Interviewer: The target is a cupin domain-containing protein from Pseudonocardia.

Target sequence: MTSTTDRAQELQDPGSTSGLPASDEFSIFTGEAVHSLRDMLTEVTFTPGPGEEFAATSMFNGLRSLVPFCHAGSEGFSIVRVYLAPNYILPAHTHDSDCLYYVLQGRAILGKRVIEPGGGFFVPAGKAYGYTAGAEGAEVLEFRHATTTDFHETERSPARWQKILENAERNDGWKDADLPY

Starting minibinder: EEEEEEEASLTVKFKNENGLSFKELFRLALFLARTLLGSDDDDPNSRITIKLIFQPDGTVIIYVKVVRRRRKEEE

Backbone model:
Amino acid sequence: MTSTTDRAQELQDPGSTSGLPASDEFSIFTGEAVHSLRDMLTEVTFTPGPGEEFAATSMFNGLRSLVPFCHAGSEGFSIVRVYLAPNYILPAHTHDSDCLYYVLQGRAILGKRVIEPGGGFFVPAGKAYGYTAGAEGAEVLEFRHATTTDFHETERSPARWQKILENAERNDGWKDADLPY
Amino acid sequence: EEEEEEEASLTVKFKNENGLSFKELFRLALFLARTLLGSDDDDPNSRITIKLIFQPDGTVIIYVKVVRRRRKEEE
């Protein structure tokens, strides 16, 4: 029997309805992953060059994710559990859906604001945001009323992009096996 | 001086009989943006949108859009 971590890395594309609950029925989930964030990411908007590199590959350097709950079909609710390497940088971007964050471990840093475990933040659809994981990394939950996700980057600073991509390069080789999970 | 947005897009629909992965399809979409819609590797005034739609019958739809802001030239 494979571990939950191994199975999450082999999950199907987001359009699969294999075993997912219907959005109009009561359902219970066990925390076993059915997707990863990469499997749910179906739409991206980016600036050529650094934005393109981030969207294609670098976003997942230092990011591991599990989707323990997702409704079947094109509409419904989903939960993503995200693990971030120390100092991971998520550039400025928007989503087409509202997103509610809850910090489980470590911290999320938004400018001068530090969000510790038990705290969180809400991002309305279309609002630009980004954050950095703390020096110990971070583990967060993301809740959306959506069965897919999107990423529309709005990061305009070449200096910020250089920092973001250099940090992603430093995170290359960070692996899920190092998580306490 | 005025700025206006120019956009171009395309949609490609096919059966994914060779089992191309999300990553391979994303790279194909980038290739289409560059070769058919004329996106530039380092143009900070343009934005590329890629959407991948997987249908239950094994059909994949690739949507690519390139939007560019440019100054309107006087005649």

Designer: All structures and binding changes here are computed predictions, not measurements.

Interviewer: In the binder, Arg47 touches target Thr45, pairs with Glu153 through a salt bridge and backbone hydrogen bond, and lies near Arg156. Lys51 rests on target Glu43. Does R47L/K51R favour binding?

Designer: It is predicted to disfavour binding. The binder shifts, with Leu47 keeping only target Thr45 while Arg51 touches Leu41 and salt-bridges Glu43. Losing the Glu153 pairing may outweigh those gains, though neither mutation is isolated.

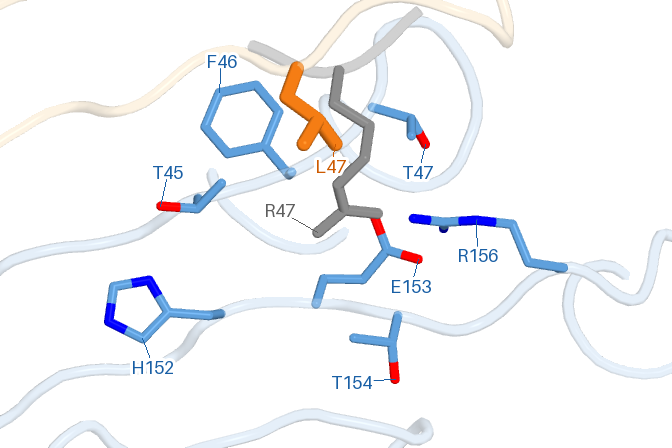
R47L beside target Thr45, Glu153 and Arg156, with the old side chain gray, the new orange and target residues blue. In every panel, a dashed line is a polar contact in that particular model; some don't hold up in repeat predictions, and the text doesn't count them.

Interviewer: Binder Arg27 has no steady contact, and Asp41 grazes target Pro48 and Gly49. Would R27V/D41P gain or lose affinity?

Designer: Probably neither, the model suggests. Val27 makes no steady contact and Pro41 grazes the same pair, so both seem peripheral here.

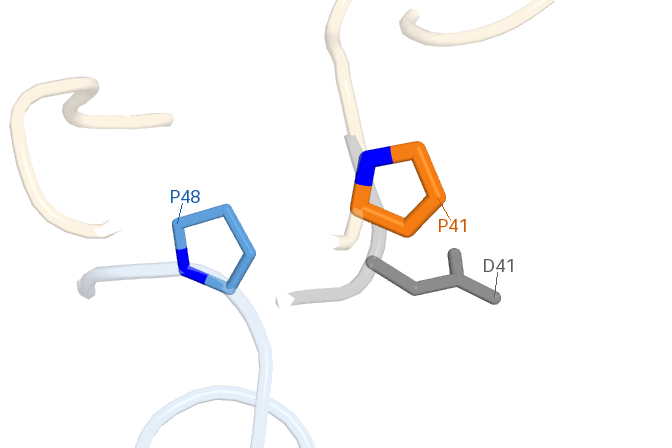
D41P near target Pro48.

Interviewer: Binder Phe22 brushes target Leu41, while Thr49 touches Glu43 and hydrogen-bonds to Thr45. Is F22I/T49W an improvement?

Designer: No, a predicted step backward. Ile22 reaches target Arg38 and Phe60, and Trp49 covers Glu43 and Thr45 without the hydrogen bond. Binder Phe26 leaves target Phe46, Ala55 and Ala56 for Phe60. Either mutation could be responsible.

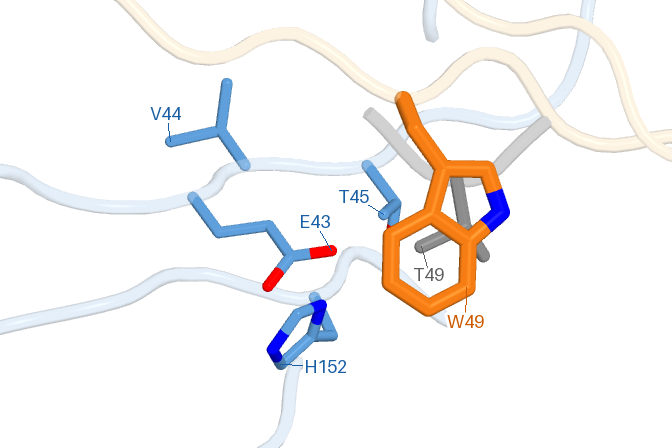
T49W beside target Glu43, Val44 and Thr45.

Interviewer: Binder Phe26 sits against target Val44, Phe46, Ala55 and Ala56, and Lys51 against Glu43. After F26L/K51Y, does it bind more or less avidly?

Designer: Much less avidly, by prediction. Leu26 touches target Ala55 and Phe60, while Tyr51 gains hydrogen bonds to Thr4 and Glu43. But binder Leu30 and Ile48 lose their packing on target Phe46, and peripheral gains may not compensate for a loosened hydrophobic centre.

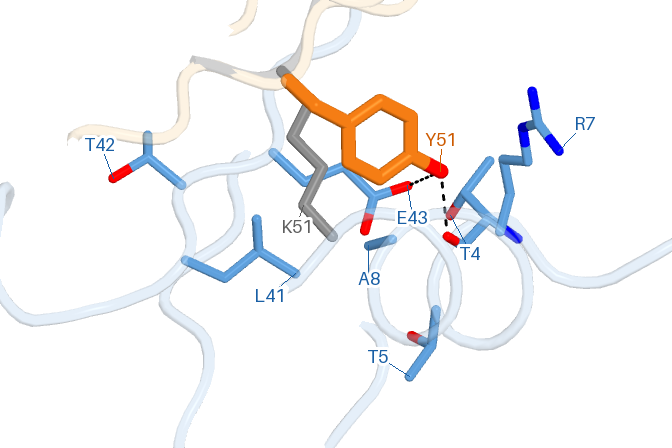
K51Y near target Thr4, Ala8, Leu41 and Glu43, with the old binder overlaid on the new pose.

Interviewer: How does F22N, replacing the binder ring that brushes target Leu41, alter recognition?

Designer: Predicted recognition worsens. Asn22 only skims target Arg38, and binder Phe26 slips off target Phe46, Ala55 and Ala56. A small polar residue may support this end of the helix poorly.

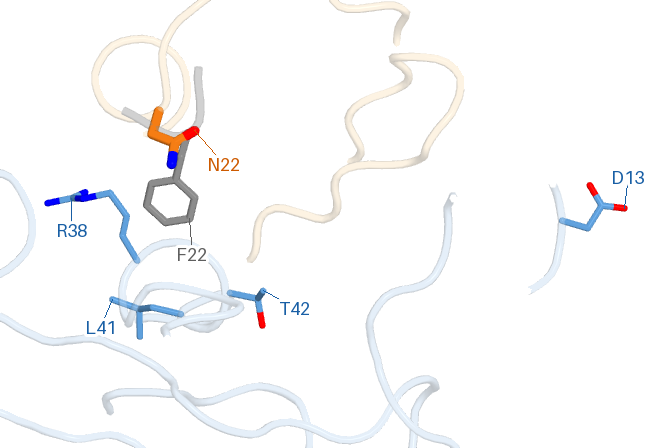
F22N near target Arg38, Leu41 and Thr42.

Interviewer: Binder Arg34 forms a salt bridge with target Glu52. Does R34N favour or disfavour binding?

Designer: The model strongly disfavours it. Short, neutral Asn34 hardly reaches target Glu52, and the shifted binder loses Arg47's hydrogen bond to target Glu153. The salt bridge probably anchors the helix.

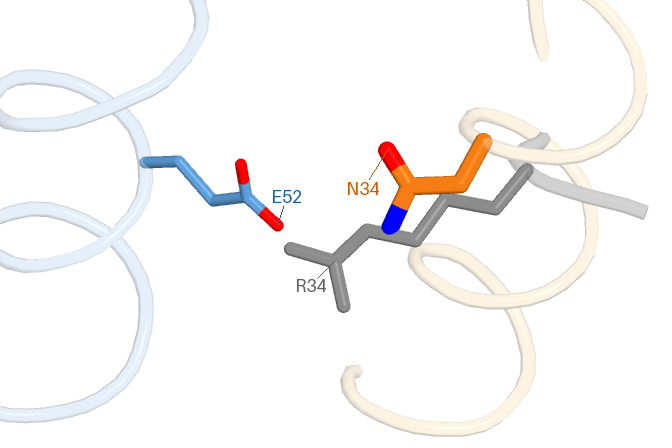
R34N near target Glu52.

Interviewer: What would F22L do to affinity, given binder Phe22's light touch on target Leu41?

Designer: It is predicted to gain affinity, and becomes the reference. Leu22 settles against target Arg38 and Phe60. In the new pose, binder Leu30 leaves target Phe46 and takes over Ala55 and Ala56 from binder Phe26, while binder Leu37 reaches target Pro48. Leucine's shape may seat the helix better. Isoleucine reached the same partners in a weaker design, but came with T49W.

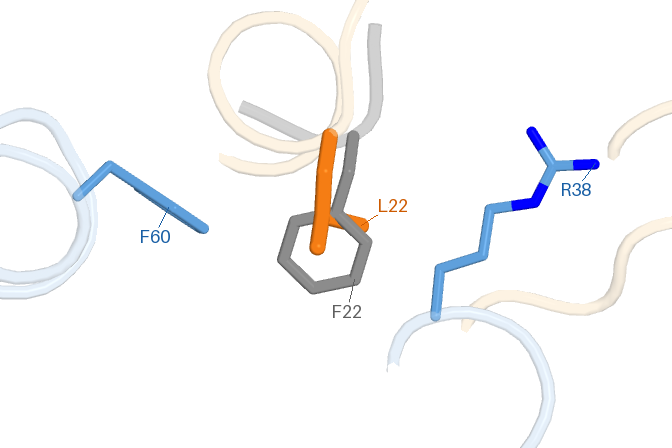
F22L beside target Arg38 and Phe60, with the old binder overlaid on the new pose.

Interviewer: Binder Lys23 now leans on target Phe60, and Phe26 on Val44 and Phe60. Does K23A/F26R improve on the reference?

Designer: No, it is a large predicted setback. The model cannot place the binder reliably, so new contacts are unknown. Trimming one side chain and putting charge into a hydrophobic patch could both hurt.

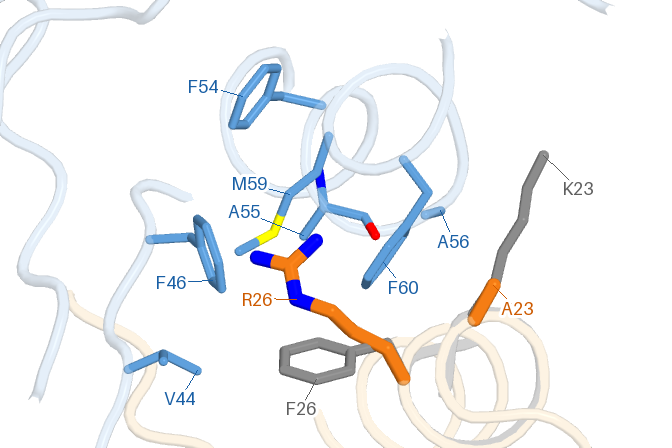
K23A/F26R near target Val44, Met59 and Phe60, with the variant overlaid on the earlier pose.

Interviewer: Binder Lys51 lies against target Thr42. Is binding tighter or looser after K51G?

Designer: Far looser in the prediction. Gly51 scarcely meets target Thr42 and Glu43, and binder Leu37 loses target Pro48 as the pose moves. Glycine removes the side chain and probably makes the binder's strand too flexible.

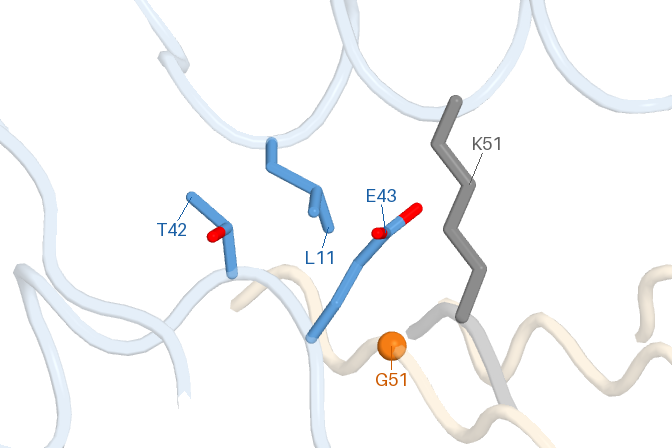
K51G near target Leu11, Thr42 and Glu43.

Interviewer: Neither Lys13 nor Gln55 of the binder has a steady contact. How does K13E/Q55F affect recognition?

Designer: Predicted recognition is about the same. Glu13 salt-bridges target Arg7, and Phe55 rests on Ala8 and Leu11. These contacts near the target's N-terminus apparently add little.

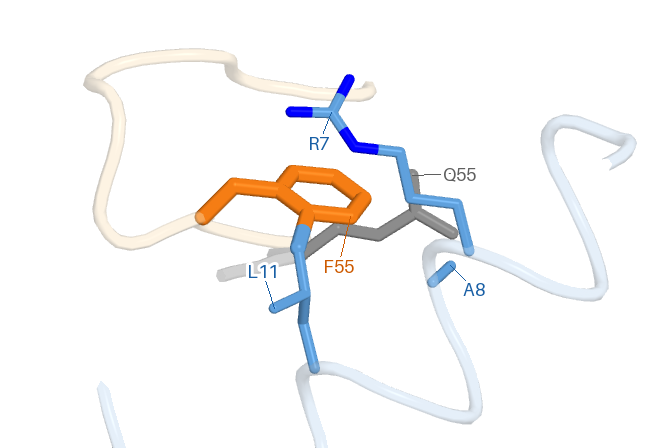
Q55F near target Arg7, Ala8 and Leu11.

Interviewer: Binder Ile48 pairs its backbone with target Phe46 and touches Glu52. Does I48L help or hinder binding?

Designer: It is expected to hinder it greatly. Leu48 loses the backbone pairing and just grazes target Pro48. Binder Arg34 loses target Glu52, and binder Leu30 loses target Ala55 and Ala56. Isoleucine's beta-branched shape suits strands, and leucine may fit this spot badly despite its equal size.

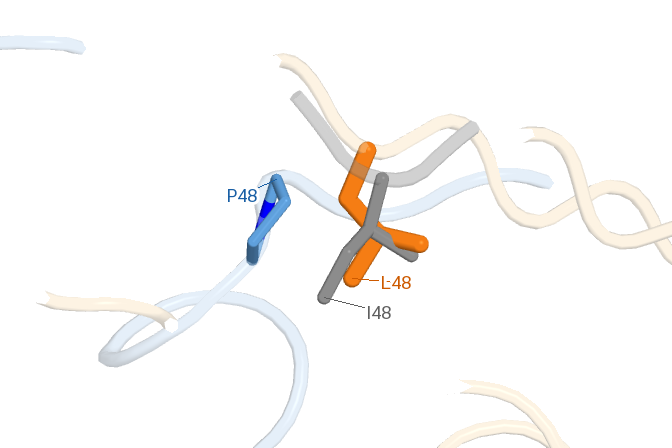
I48L near target Pro48, with the old binder overlaid on the new pose.

Interviewer: Binder Ile53 and Gln55 lack steady contacts. Would I53E/Q55F gain or lose affinity?

Designer: It gains predicted affinity and becomes the reference, retaining Leu22. Glu53 has no steady contact and Phe55 only brushes target Leu11, so their own contacts don't explain it. Elsewhere, binder Phe26 adds target Met59 and binder Lys51 adds target Glu43. Q55F brought no gain alongside K13E, but neither of the present mutations appears alone.

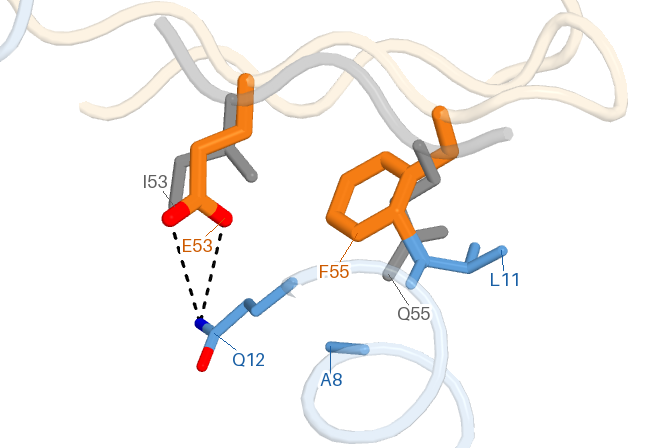
I53E/Q55F near target Ala8, Leu11 and Gln12.

Interviewer: Binder Phe26 now nestles against target Val44, Met59 and Phe60, while Asp41 has no steady contact. Is F26R/D41K an improvement?

Designer: No, the prediction is worse. Arg26 trades that packing for a hydrogen bond to target Leu41's backbone, and Lys41 skims Pro48 and Gly49. Binder Leu22 and Lys23 both lose target Phe60. Arginine seems a poor match for this nonpolar patch.

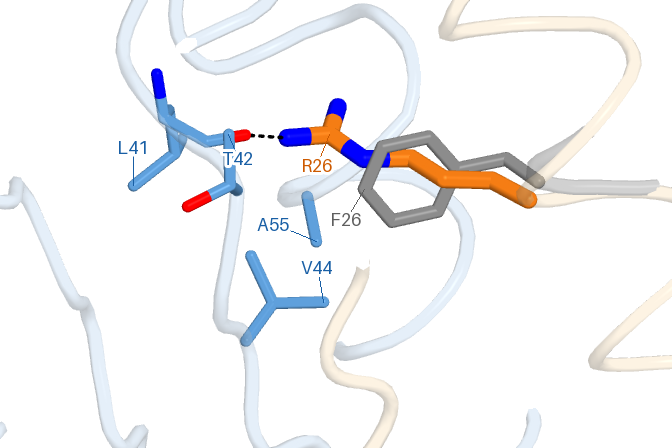
F26R near target Leu41, Val44 and Ala55, with the old binder overlaid on the new pose.

Interviewer: Binder Ile48 still pairs with target Phe46 and touches Glu52, and Phe55 brushes Leu11. Does I48G/F55M bind more or less avidly?

Designer: Less avidly, the model suggests. Gly48 keeps the backbone bond but loses target Glu52, and Met55 has no steady contact. Binder Thr49 and Ile50 stop packing on target Thr45 and Val44, respectively. The strand may sit less snugly, though the two mutations can't be separated.

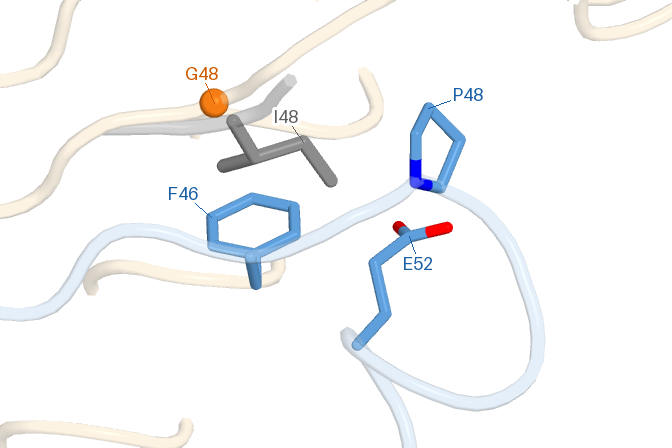
I48G beside target Phe46, Pro48 and Glu52.

Interviewer: Binder Phe54 rests on target Arg38. What does F54P do to recognition?

Designer: Predicted recognition worsens sharply. Pro54 merely grazes target Asp13, and binder Leu22 loses target Arg38 and Phe60. An aromatic ring suits arginine's flat, charged group, whereas proline removes that ring and probably distorts the strand.

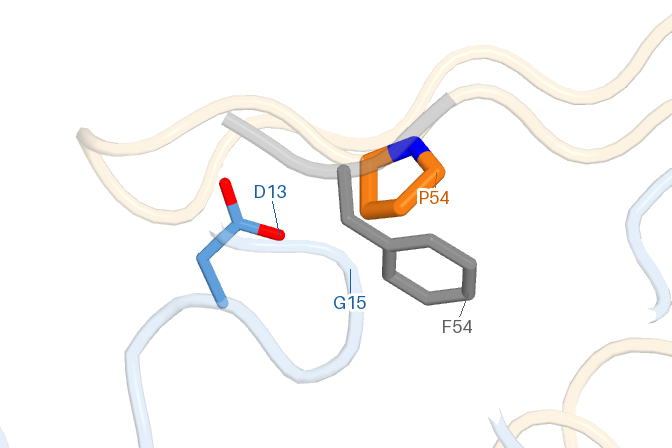
F54P near target Asp13 and Gly15, with the old binder overlaid on the new pose.

Interviewer: Binder Phe26 contacts target Val44, Met59 and Phe60, and Asp43 grazes Pro48. Does F26R/D43T favour binding?

Designer: It strongly disfavours predicted binding. Arg26 again turns to target Leu41's backbone, Thr43 skims Thr47 and Pro48, and binder Leu22 and Lys23 lose target Phe60. F26R has now fared badly with three different partners, making it the likely cause.

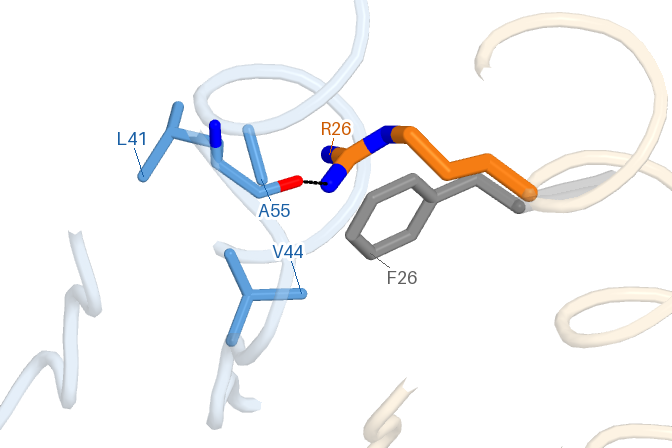
F26R beside target Leu41, Val44 and Ala55, with the old binder overlaid on the new pose.

Interviewer: Binder Lys13 has no steady contact, and Ser46 touches target Pro48. Would K13E/S46A change affinity?

Designer: Predicted affinity holds. Glu13 salt-bridges target Arg7, again without evident benefit. Ala46 keeps the Pro48 contact, so the serine hydroxyl seems dispensable.

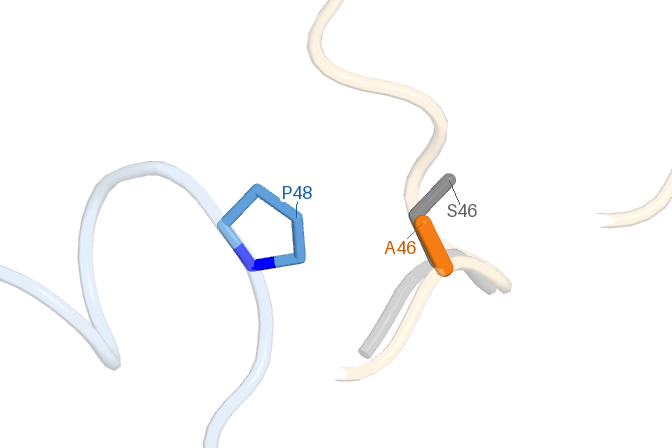
S46A beside target Pro48.

Interviewer: Is K13E alone, replacing that uninvolved binder lysine, an improvement?

Designer: No, the predictions are roughly equal. Glu13 has no steady contact this time, although binder Phe26 adds target Leu41. The Arg7 salt bridge looks incidental.

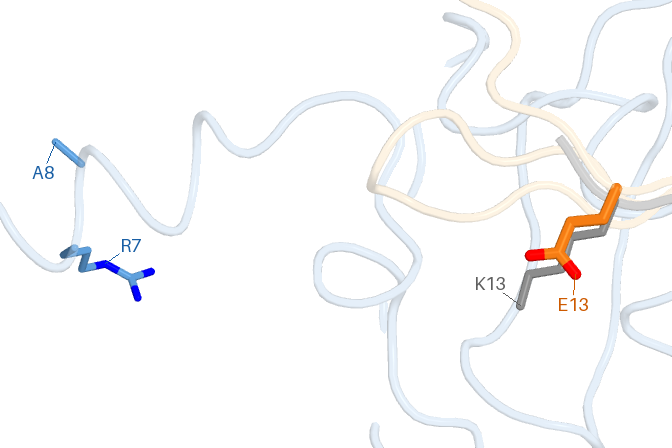
K13E near target Arg7 and Ala8.

Interviewer: Which design is best overall?

Designer: The one carrying F22L/I53E/Q55F, which is predicted to bind better than the start, with a confidently modelled interface.

Final sequence: EEEEEEEASLTVKFKNENGLSLKELFRLALFLARTLLGSDDDDPNSRITIKLEFFPDGTVIIYVKVVRRRRKEEE

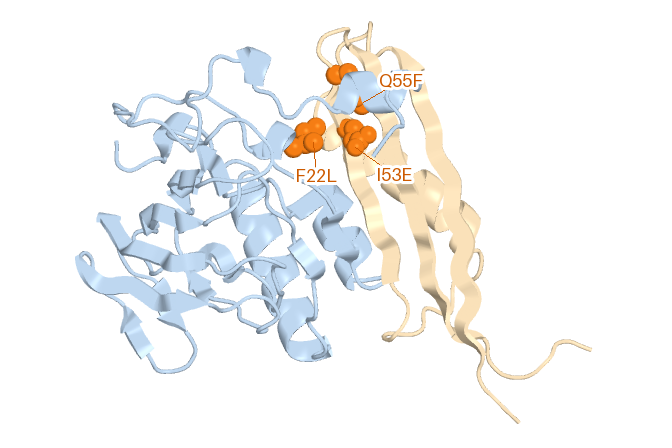
The final complex, with the target pale blue, the binder pale orange and side chains that differ from the start as orange spheres.

Interviewer: What does this target want from a binder?

Designer: The predictions favour a helix and a strand working together. The helix presents nonpolar side chains: Leu22 against target Arg38 and Phe60, Phe26 against Val44, Met59 and Phe60, and Leu30 against Ala55 and Ala56. It also offers a long positive residue, Arg34, to target Glu52.

On the binder's strand, Ile48 and Ile50 pair their backbones with target Phe46 and Val44. The predictions favour isoleucine at 48, a long side chain such as Lys51 over target Thr42 and Glu43, and an aromatic Phe54 against target Arg38. Binder Glu53 and Phe55 help as a pair, for unclear reasons.

They disfavour asparagine at binder positions 22 or 34, arginine at 26, leucine at 48, and glycine or proline in the strand. Binder positions 13 and 46 look tolerant, and extra peripheral contacts count for little when the central packing slips.